The target was a DUF3016 domain-containing protein from Rhodanobacteraceae, with this sequence: MKVRTALFTLLATSGLATPPLVLAGAAAPQSVTVTYDHPEHFTETREEKALAPTRASNDYLATLKAYIEKRGAKMLQPGQQLDVVVTDIDRAGSFEPWHGGAMREVRIIKDIYPPRINLHFKLLDADGKVIREGDRKLRDPGFLTSNTAPTSTDSLRYEKQLIDRWLRKGPDQL

The starting design was a minibinder: QNLEEYEEEFDEVYDEAIELLYRVFENGATEKSFKRYQRLEKKLLRLLIKIYEEREEEEEEEEEEEQ

Predicted starting complex, target first:
Amino acid sequence: MKVRTALFTLLATSGLATPPLVLAGAAAPQSVTVTYDHPEHFTETREEKALAPTRASNDYLATLKAYIEKRGAKMLQPGQQLDVVVTDIDRAGSFEPWHGGAMREVRIIKDIYPPRINLHFKLLDADGKVIREGDRKLRDPGFLTSNTAPTSTDSLRYEKQLIDRWLRKGPDQL
Amino acid sequence: QNLEEYEEEFDEVYDEAIELLYRVFENGATEKSFKRYQRLEKKLLRLLIKIYEEREEEEEEEEEEEQ
Repeated sequence: MKVRTALFTLLATSGLATPPLVLAGAAAPQSVTVTYDHPEHFTETREEKALAPTRASNDYLATLKAYIEKRGAKMLQPGQQLDVVVTDIDRAGSFEPWHGGAMREVRIIKDIYPPRINLHFKLLDADGKVIREGDRKLRDPGFLTSNTAPTSTDSLRYEKQLIDRWLRKGPDQL
Repeated sequence: QNLEEYEEEFDEVYDEAIELLYRVFENGATEKSFKRYQRLEKKLLRLLIKIYEEREEEEEEEEEEEQ
């Protein structure tokens, strides 16, 4: 039952009488759970508000949460759980406020603007015991040289590769 | 080992550049703040070159040890 310490959601799922209510769809037990700690204060969120206020907002939070949960689940051993609290996201690229006109709100990709993610994680075994825990600063200052996907149209490709580099270490090396 | 030191320094300088961008937004761009940003940009580029050079040296050492 420790693997099912999230079984409090089981009681909630057994009470689901409203079929179209996918209560965030997150009612299903997950091996990886990602939460954001004060995402309104993230570097990316502040940067968009301050430097590109007329630009359409990108829901990078939802996309990266889903990505970590999906890729993390593939990395885990059976019965393990991974709890991640993301404390900052700075997307690759930056806005440069000294440009005139429309260029002021264009995200500029340069080698000196790498992606960065700060997080805290707990890795739990099948009994619910914490077997690894730590704070991590995910960094890739050579991101343009190491991540060459010229056919990719994914605006979050650099952040996803940053996440992949961390998860590729496996549960023993996180 | 020099690689980790350069990467840490890059991260620290980058934090300084980010804080400068916020101050530029709050107070407006000035010639002084733009020149300071240009100094930080040059430092980041120099550190990035050192990071690439250290990565290349580590790759050459690994290839020699594998032989």

All the structures described here, and the effect of every replacement, were computed predictions rather than measurements.

The first trial made the replacement Y37L in the binder's second helix, and it gave a far poorer predicted binder. Tyr37 had rested against the target's Trp98 and formed a hydrogen bond with its Tyr113. With leucine there, the binder could no longer be placed reliably on the target. Leucine has neither an aromatic ring nor a hydroxyl, so it probably could not fill tyrosine's double role. The starting design stayed.

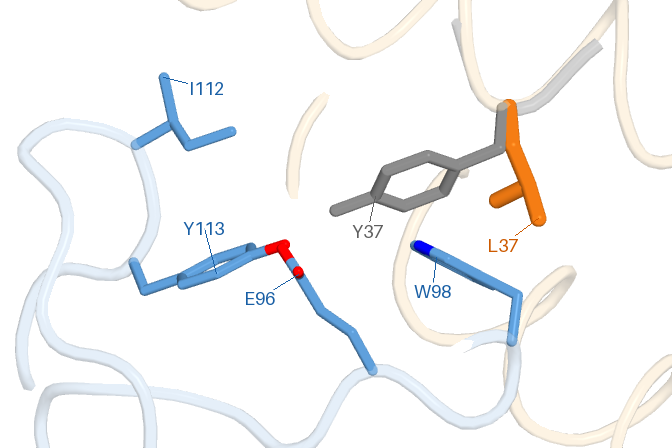
Y37L laid onto the earlier design's pose, with the old side chain in gray, the new one in orange and the target's Glu96, Trp98, Ile112 and Tyr113 in blue. Here and below, any dashes link polar atoms that lie close in one sampled model; the description keeps to bonds found in a majority of the models.

Trial 2 paired V24I with Y52K, and together they were expected to help. Val24 had touched the target's Pro97, and isoleucine, one carbon larger, reached Trp98 as well. Lys52 only grazed the target's Thr145, giving up tyrosine's hydrogen bond to that residue and its contact with Gly142. Elsewhere, the binder's Glu19 gained a salt bridge with the target's Arg46. The gains may have outweighed the losses, though neither replacement could be credited from this trial. Both were carried forward.

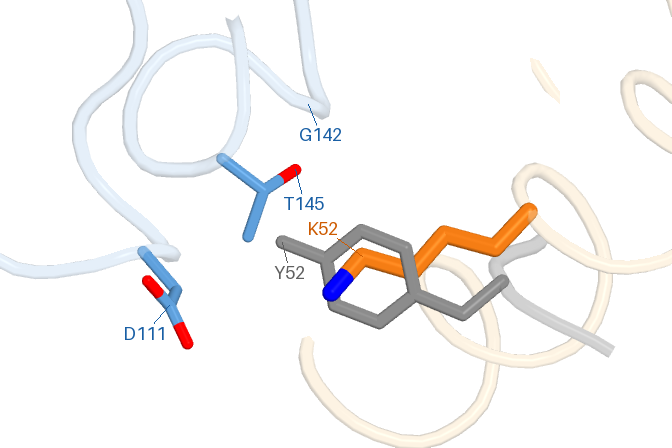
Y52K beside the target's Asp111, Gly142 and Thr145.

In trial 3, F34W and E41R were expected to hurt badly. Position 34 kept its contact with the target's Trp98. At position 41, a salt bridge with the target's Lys110 gave way to one with Glu96, leaving the new arginine close to the positive lysine. The binder shifted, and its Leu21 and Ile24 came away from the target's Pro97. Charge repulsion or the bulkier ring could have been responsible, and both replacements were dropped.

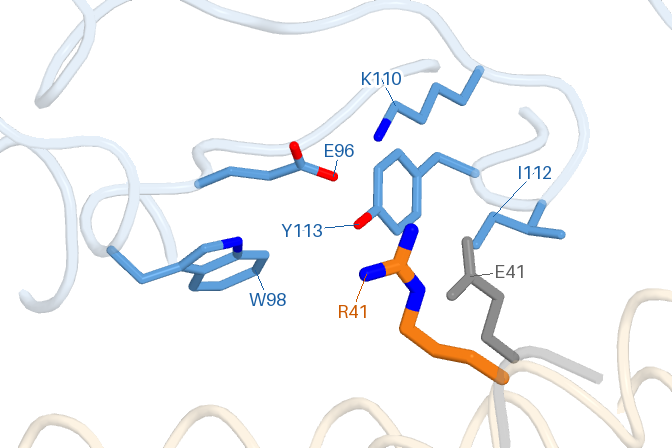
E41R among the target's Glu96, Trp98, Lys110, Ile112 and Tyr113.

Trial 4 combined I24V with R55K, and predicted binding was about level with the best design so far. Back at valine, position 24 lost the target's Trp98 but kept Pro97. Lys55 lost arginine's contact with the target's Pro141 and remained near the like charge of Arg165. Neither loss appeared to matter much, and Ile24 and Arg55 stayed.

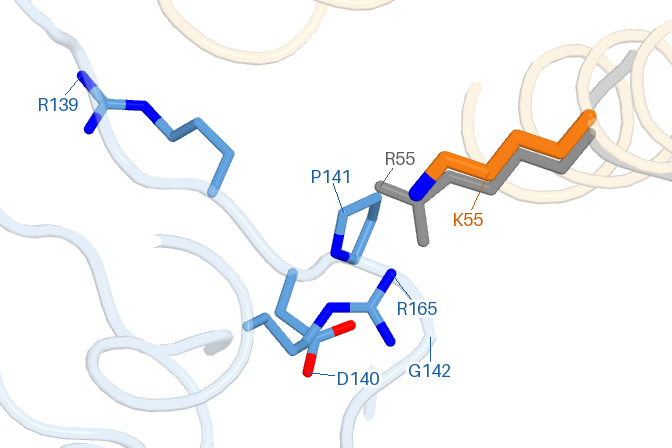
R55K with the target's Arg139, Asp140, Pro141, Gly142 and Arg165.

Trial 5 took R55K by itself, which was expected to make no real difference. Again the contact with the target's Pro141 went, and a positive charge stayed near Arg165. Read alongside the previous trial, this suggested that valine and isoleucine served about equally well at binder position 24. The lysine was not kept.

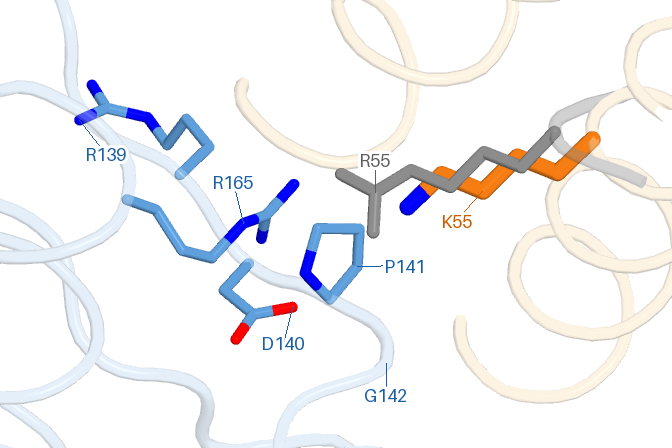
R55K near the target's Pro141 and Arg165.

Next, trial 6 brought in D11Q and I24L, making a much poorer predicted binder. Asp11 had formed salt bridges with the target's Arg116 and Arg139, whereas neutral glutamine offered only a hydrogen bond to Arg116. The binder's Tyr14 and Asp15 also lost their hold on that arginine. Leu24 touched the target's Trp98 but missed Pro97. Removing a negative charge from between the arginines was a plausible cause, although the leucine may have contributed. Neither was kept.

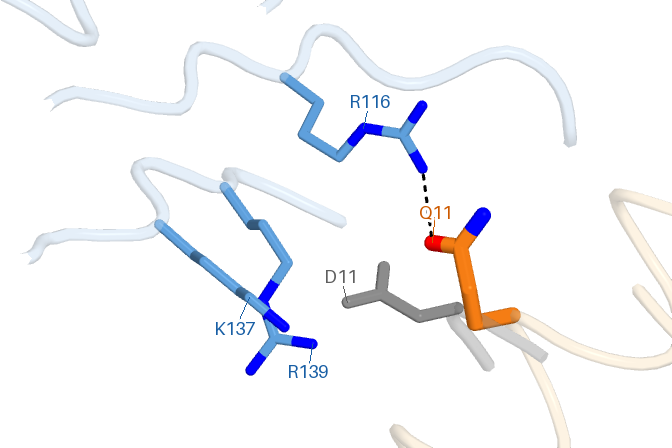
D11Q facing the target's Arg116, Lys137 and Arg139.

F34I and R55W came together in trial 7 and were expected to hurt a great deal. Ile34 still met the target's Trp98, though without an aromatic ring, while Trp55 left Pro141 and merely brushed Gly142 and Arg165. The binder's Glu41 also ended up near the target's Glu96, another negative charge. Poorer packing at either replaced position could have played a part, and the pair was set aside.

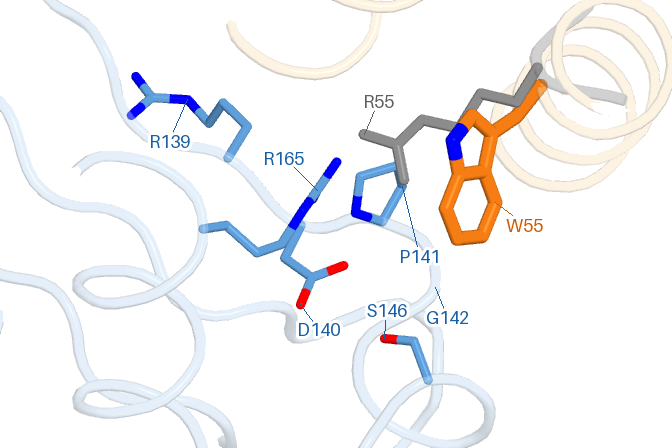
R55W with the target's Asp140, Pro141, Gly142, Ser146 and Arg165.

With A17F and E26R, trial 8 produced a better predicted binder. Neither original residue had made lasting contact with the target. Phe17 now lay against the target's Ile112 and Tyr113, and Arg26 just reached Ala50. The binder's Phe10 exchanged the target's Ile112 for Pro141, while Tyr14 lost its hydrogen bond to the target's Asp90. A large ring covering hydrophobic surface that alanine could not reach was an appealing explanation, but it was never tested alone. Both replacements entered the best design so far.

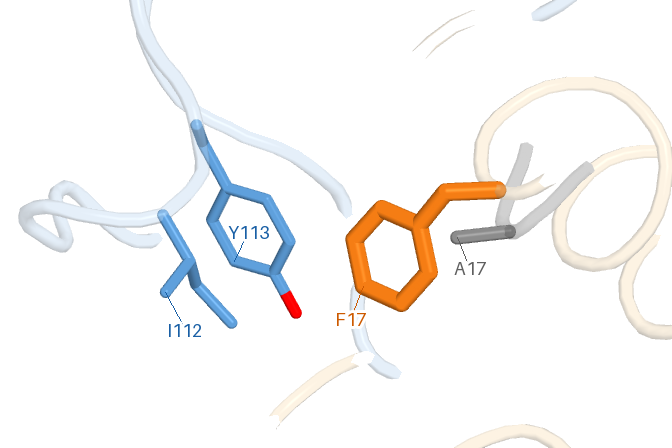
A17F next to the target's Ile112 and Tyr113.

Trial 9 made the single replacement Y22I, which was expected to help. Tyrosine had been leaning on the target's Arg46 and Ala50, and isoleucine settled against Arg46 and Glu47. The binder's Phe25 and Arg26 now both packed against the target's Ala50. The smaller, branched side chain may have let its neighbours fit more closely along this target helix. Ile22 was carried forward.

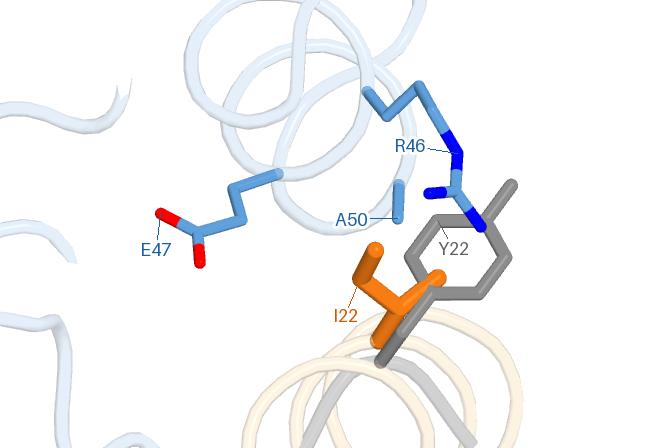
Y22I alongside the target's Arg46, Glu47 and Ala50.

Trial 10 joined K32E to R55K, and the result was a far poorer predicted binder. Position 32 had no stable contact with the target before or after. Position 55 traded light contact with the target's Asp140 and Pro141 for a place near the positive Arg165. The binder's Phe10, Phe17 and Phe25 all lost some packing, but the contacts at the replaced positions did not explain so large a drop. The variant was discarded.

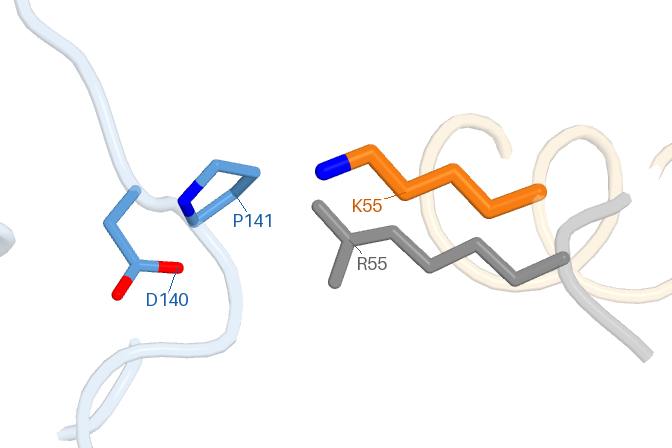
R55K beside the target's Asp140 and Pro141.

In trial 11, the binder's R46E and R55K left predicted binding essentially unchanged. Position 46 stayed clear of the target with either charge, and Lys55 gave up only arginine's faint touch on the target's Asp140 and Pro141. Since R55K was tolerated again, suspicion for the previous drop fell on K32E or on that particular combination. Nothing was carried forward.

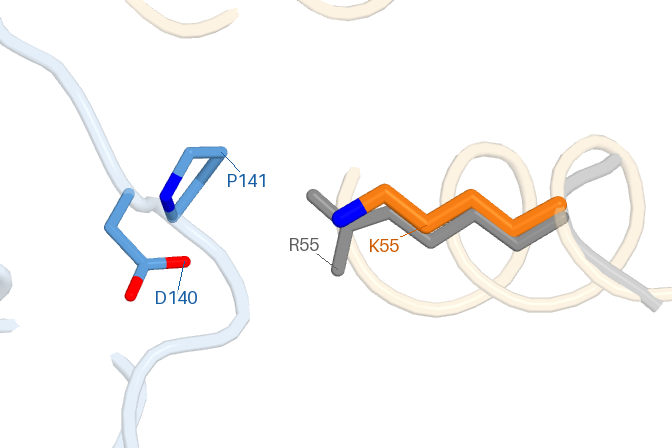
R55K shown with target residues Asp140 and Pro141.

The replacements in trial 12, F34I and Y37V, were expected to hurt. Both smaller side chains still reached the target's Trp98, but the hydrogen bond to Tyr113 was gone, and the binder's Phe10 and Asp11 lost some contacts too. Simply touching the tryptophan was apparently not enough. Isoleucine and valine also branch close to the backbone, which can be awkward in a helix. Both aromatic residues stayed.

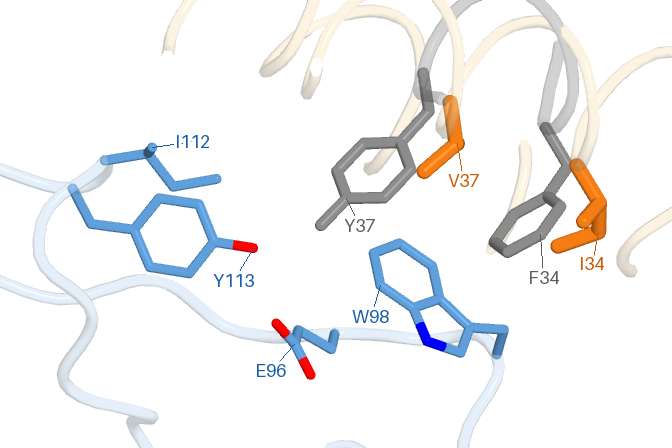
Y37V and F34I with the target's Glu96, Trp98, Ile112 and Tyr113.

Trial 13 made Y37F alone and yielded a poorer predicted binder. Here only a hydroxyl was removed. The ring still lay on the target's Trp98 but could not hydrogen-bond to Tyr113. Nearby packing rearranged, with the binder's Phe17 leaving the target's Ile112 and the binder's Ile24 leaving Trp98. This pointed to the hydroxyl as important, consistent with the leucine and valine variants, which also lacked it. Tyr37 was retained.

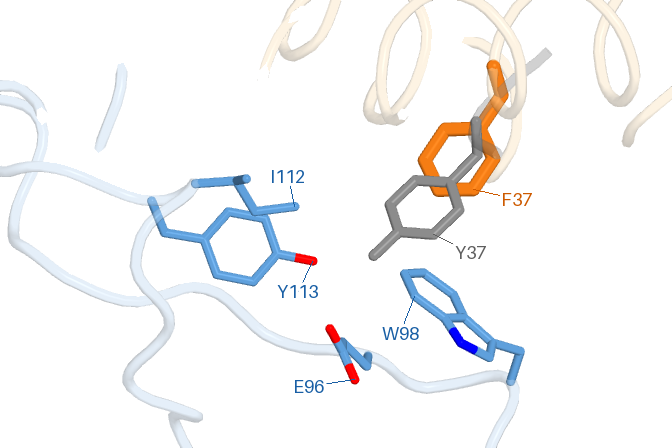
Y37F among the target's Glu96, Trp98, Ile112 and Tyr113.

Trial 14 introduced F10E and E19V, a pair expected to hurt severely. Phe10 had covered the target's Pro114 and Pro141, and Glu19 had formed a salt bridge with the target's Arg46. No dependable arrangement of the complex emerged, so the new contacts could not be read. Putting a charge against nonpolar proline rings and removing an arginine's partner could each have been costly. Neither replacement went forward.

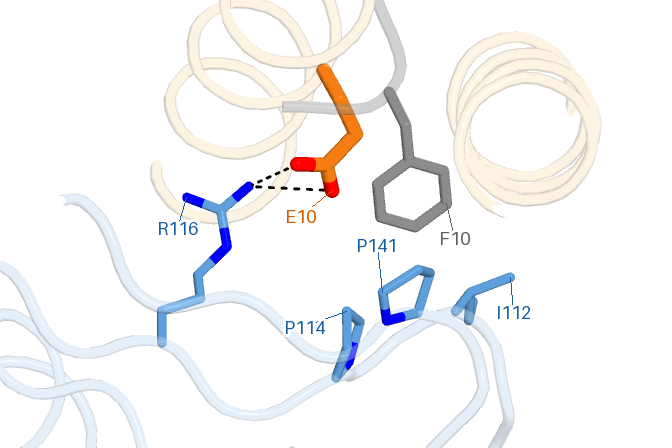
F10E with the target's Ile112, Pro114, Arg116 and Pro141.

R23K, in trial 15, was expected neither to help nor to hurt. Neither side chain engaged the target consistently, and the positive charge was preserved, so the interface presumably had little to respond to. Arg23 stayed.

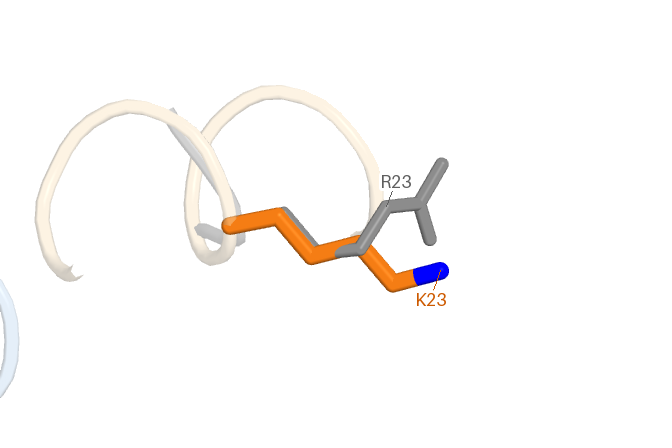
R23K, with no target residue close enough to be drawn.

Trial 16 combined F10W with E19L and gave a much poorer predicted binder. Tryptophan kept the target's Pro114 but met Arg116 in place of Pro141, and the binder's Asp11 lost a backbone hydrogen bond with that arginine. Leu19 scarcely reached the target's Arg46 and could form no salt bridge. As in trial 14, positions 10 and 19 changed together, so their effects could not be separated. Both original residues were kept.

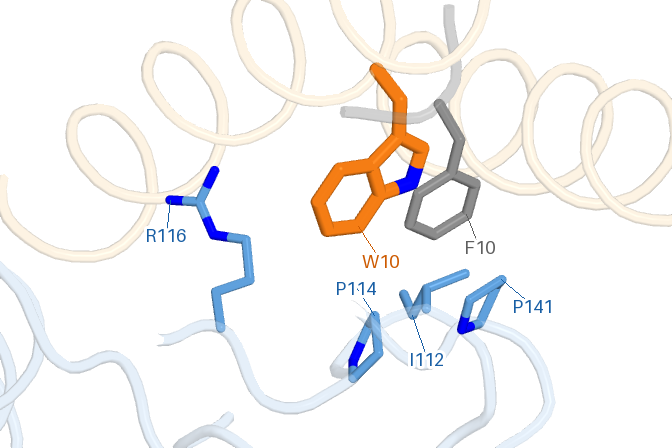
F10W near the target's Ile112, Pro114, Arg116 and Pro141.

In trial 17, L45K made little difference to predicted binding. Lysine touched the target's Ile112 as leucine had, probably through the hydrocarbon part of its side chain, although the binder's Leu44 lost its own contact with that residue. The replacement was not adopted.

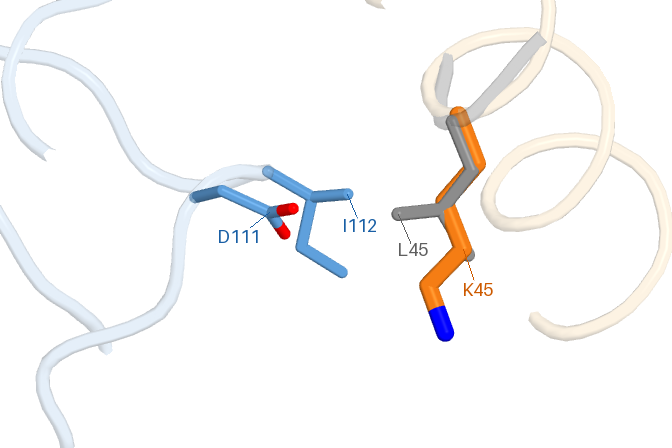
L45K beside the target's Asp111 and Ile112.

The best design overall was therefore the one from trial 9, carrying A17F, Y22I, V24I, E26R and Y52K. It was a far better predicted binder than the start, with a confidently modelled interface and this sequence: QNLEEYEEEFDEVYDEFIELLIRIFRNGATEKSFKRYQRLEKKLLRLLIKIKEEREEEEEEEEEEEQ

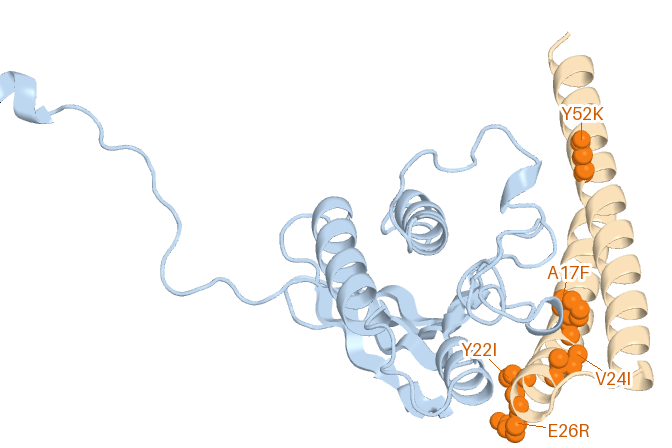
The whole final complex, with the target in pale blue, the binder in pale orange and the side chains that differ from the start as orange spheres.

So what did this target want from a binder? The predictions favored a broad hydrophobic face, rich in aromatic rings. On the first helix, Phe10 covered the target's Pro114 and Pro141, Tyr14 and Phe17 covered its stretch from Ile112 to Pro114, and a compact Ile22 sat with Phe25 along the target helix around Glu47. The binder's Leu21, Ile24, Phe34 and Tyr37 gathered around the target's Trp98, while Leu44, Leu45 and Leu48 met its Ile112. The clearest evidence, from single replacements, favored isoleucine over tyrosine at position 22 and tyrosine, with its hydroxyl, at position 37.

The predictions also favored acidic residues opposite the target's arginines: Asp11 and Asp15 at Arg116, Asp11 again at Arg139, and Glu19 at Arg46. They went against variants that neutralized binder position 11 or 19, reversed the charge at 32 or 41, or exchanged phenylalanine at 10 or 34, though all of those lessons came from paired replacements. Binder positions 23, 45 and 55 each accepted lysine with little predicted gain or loss.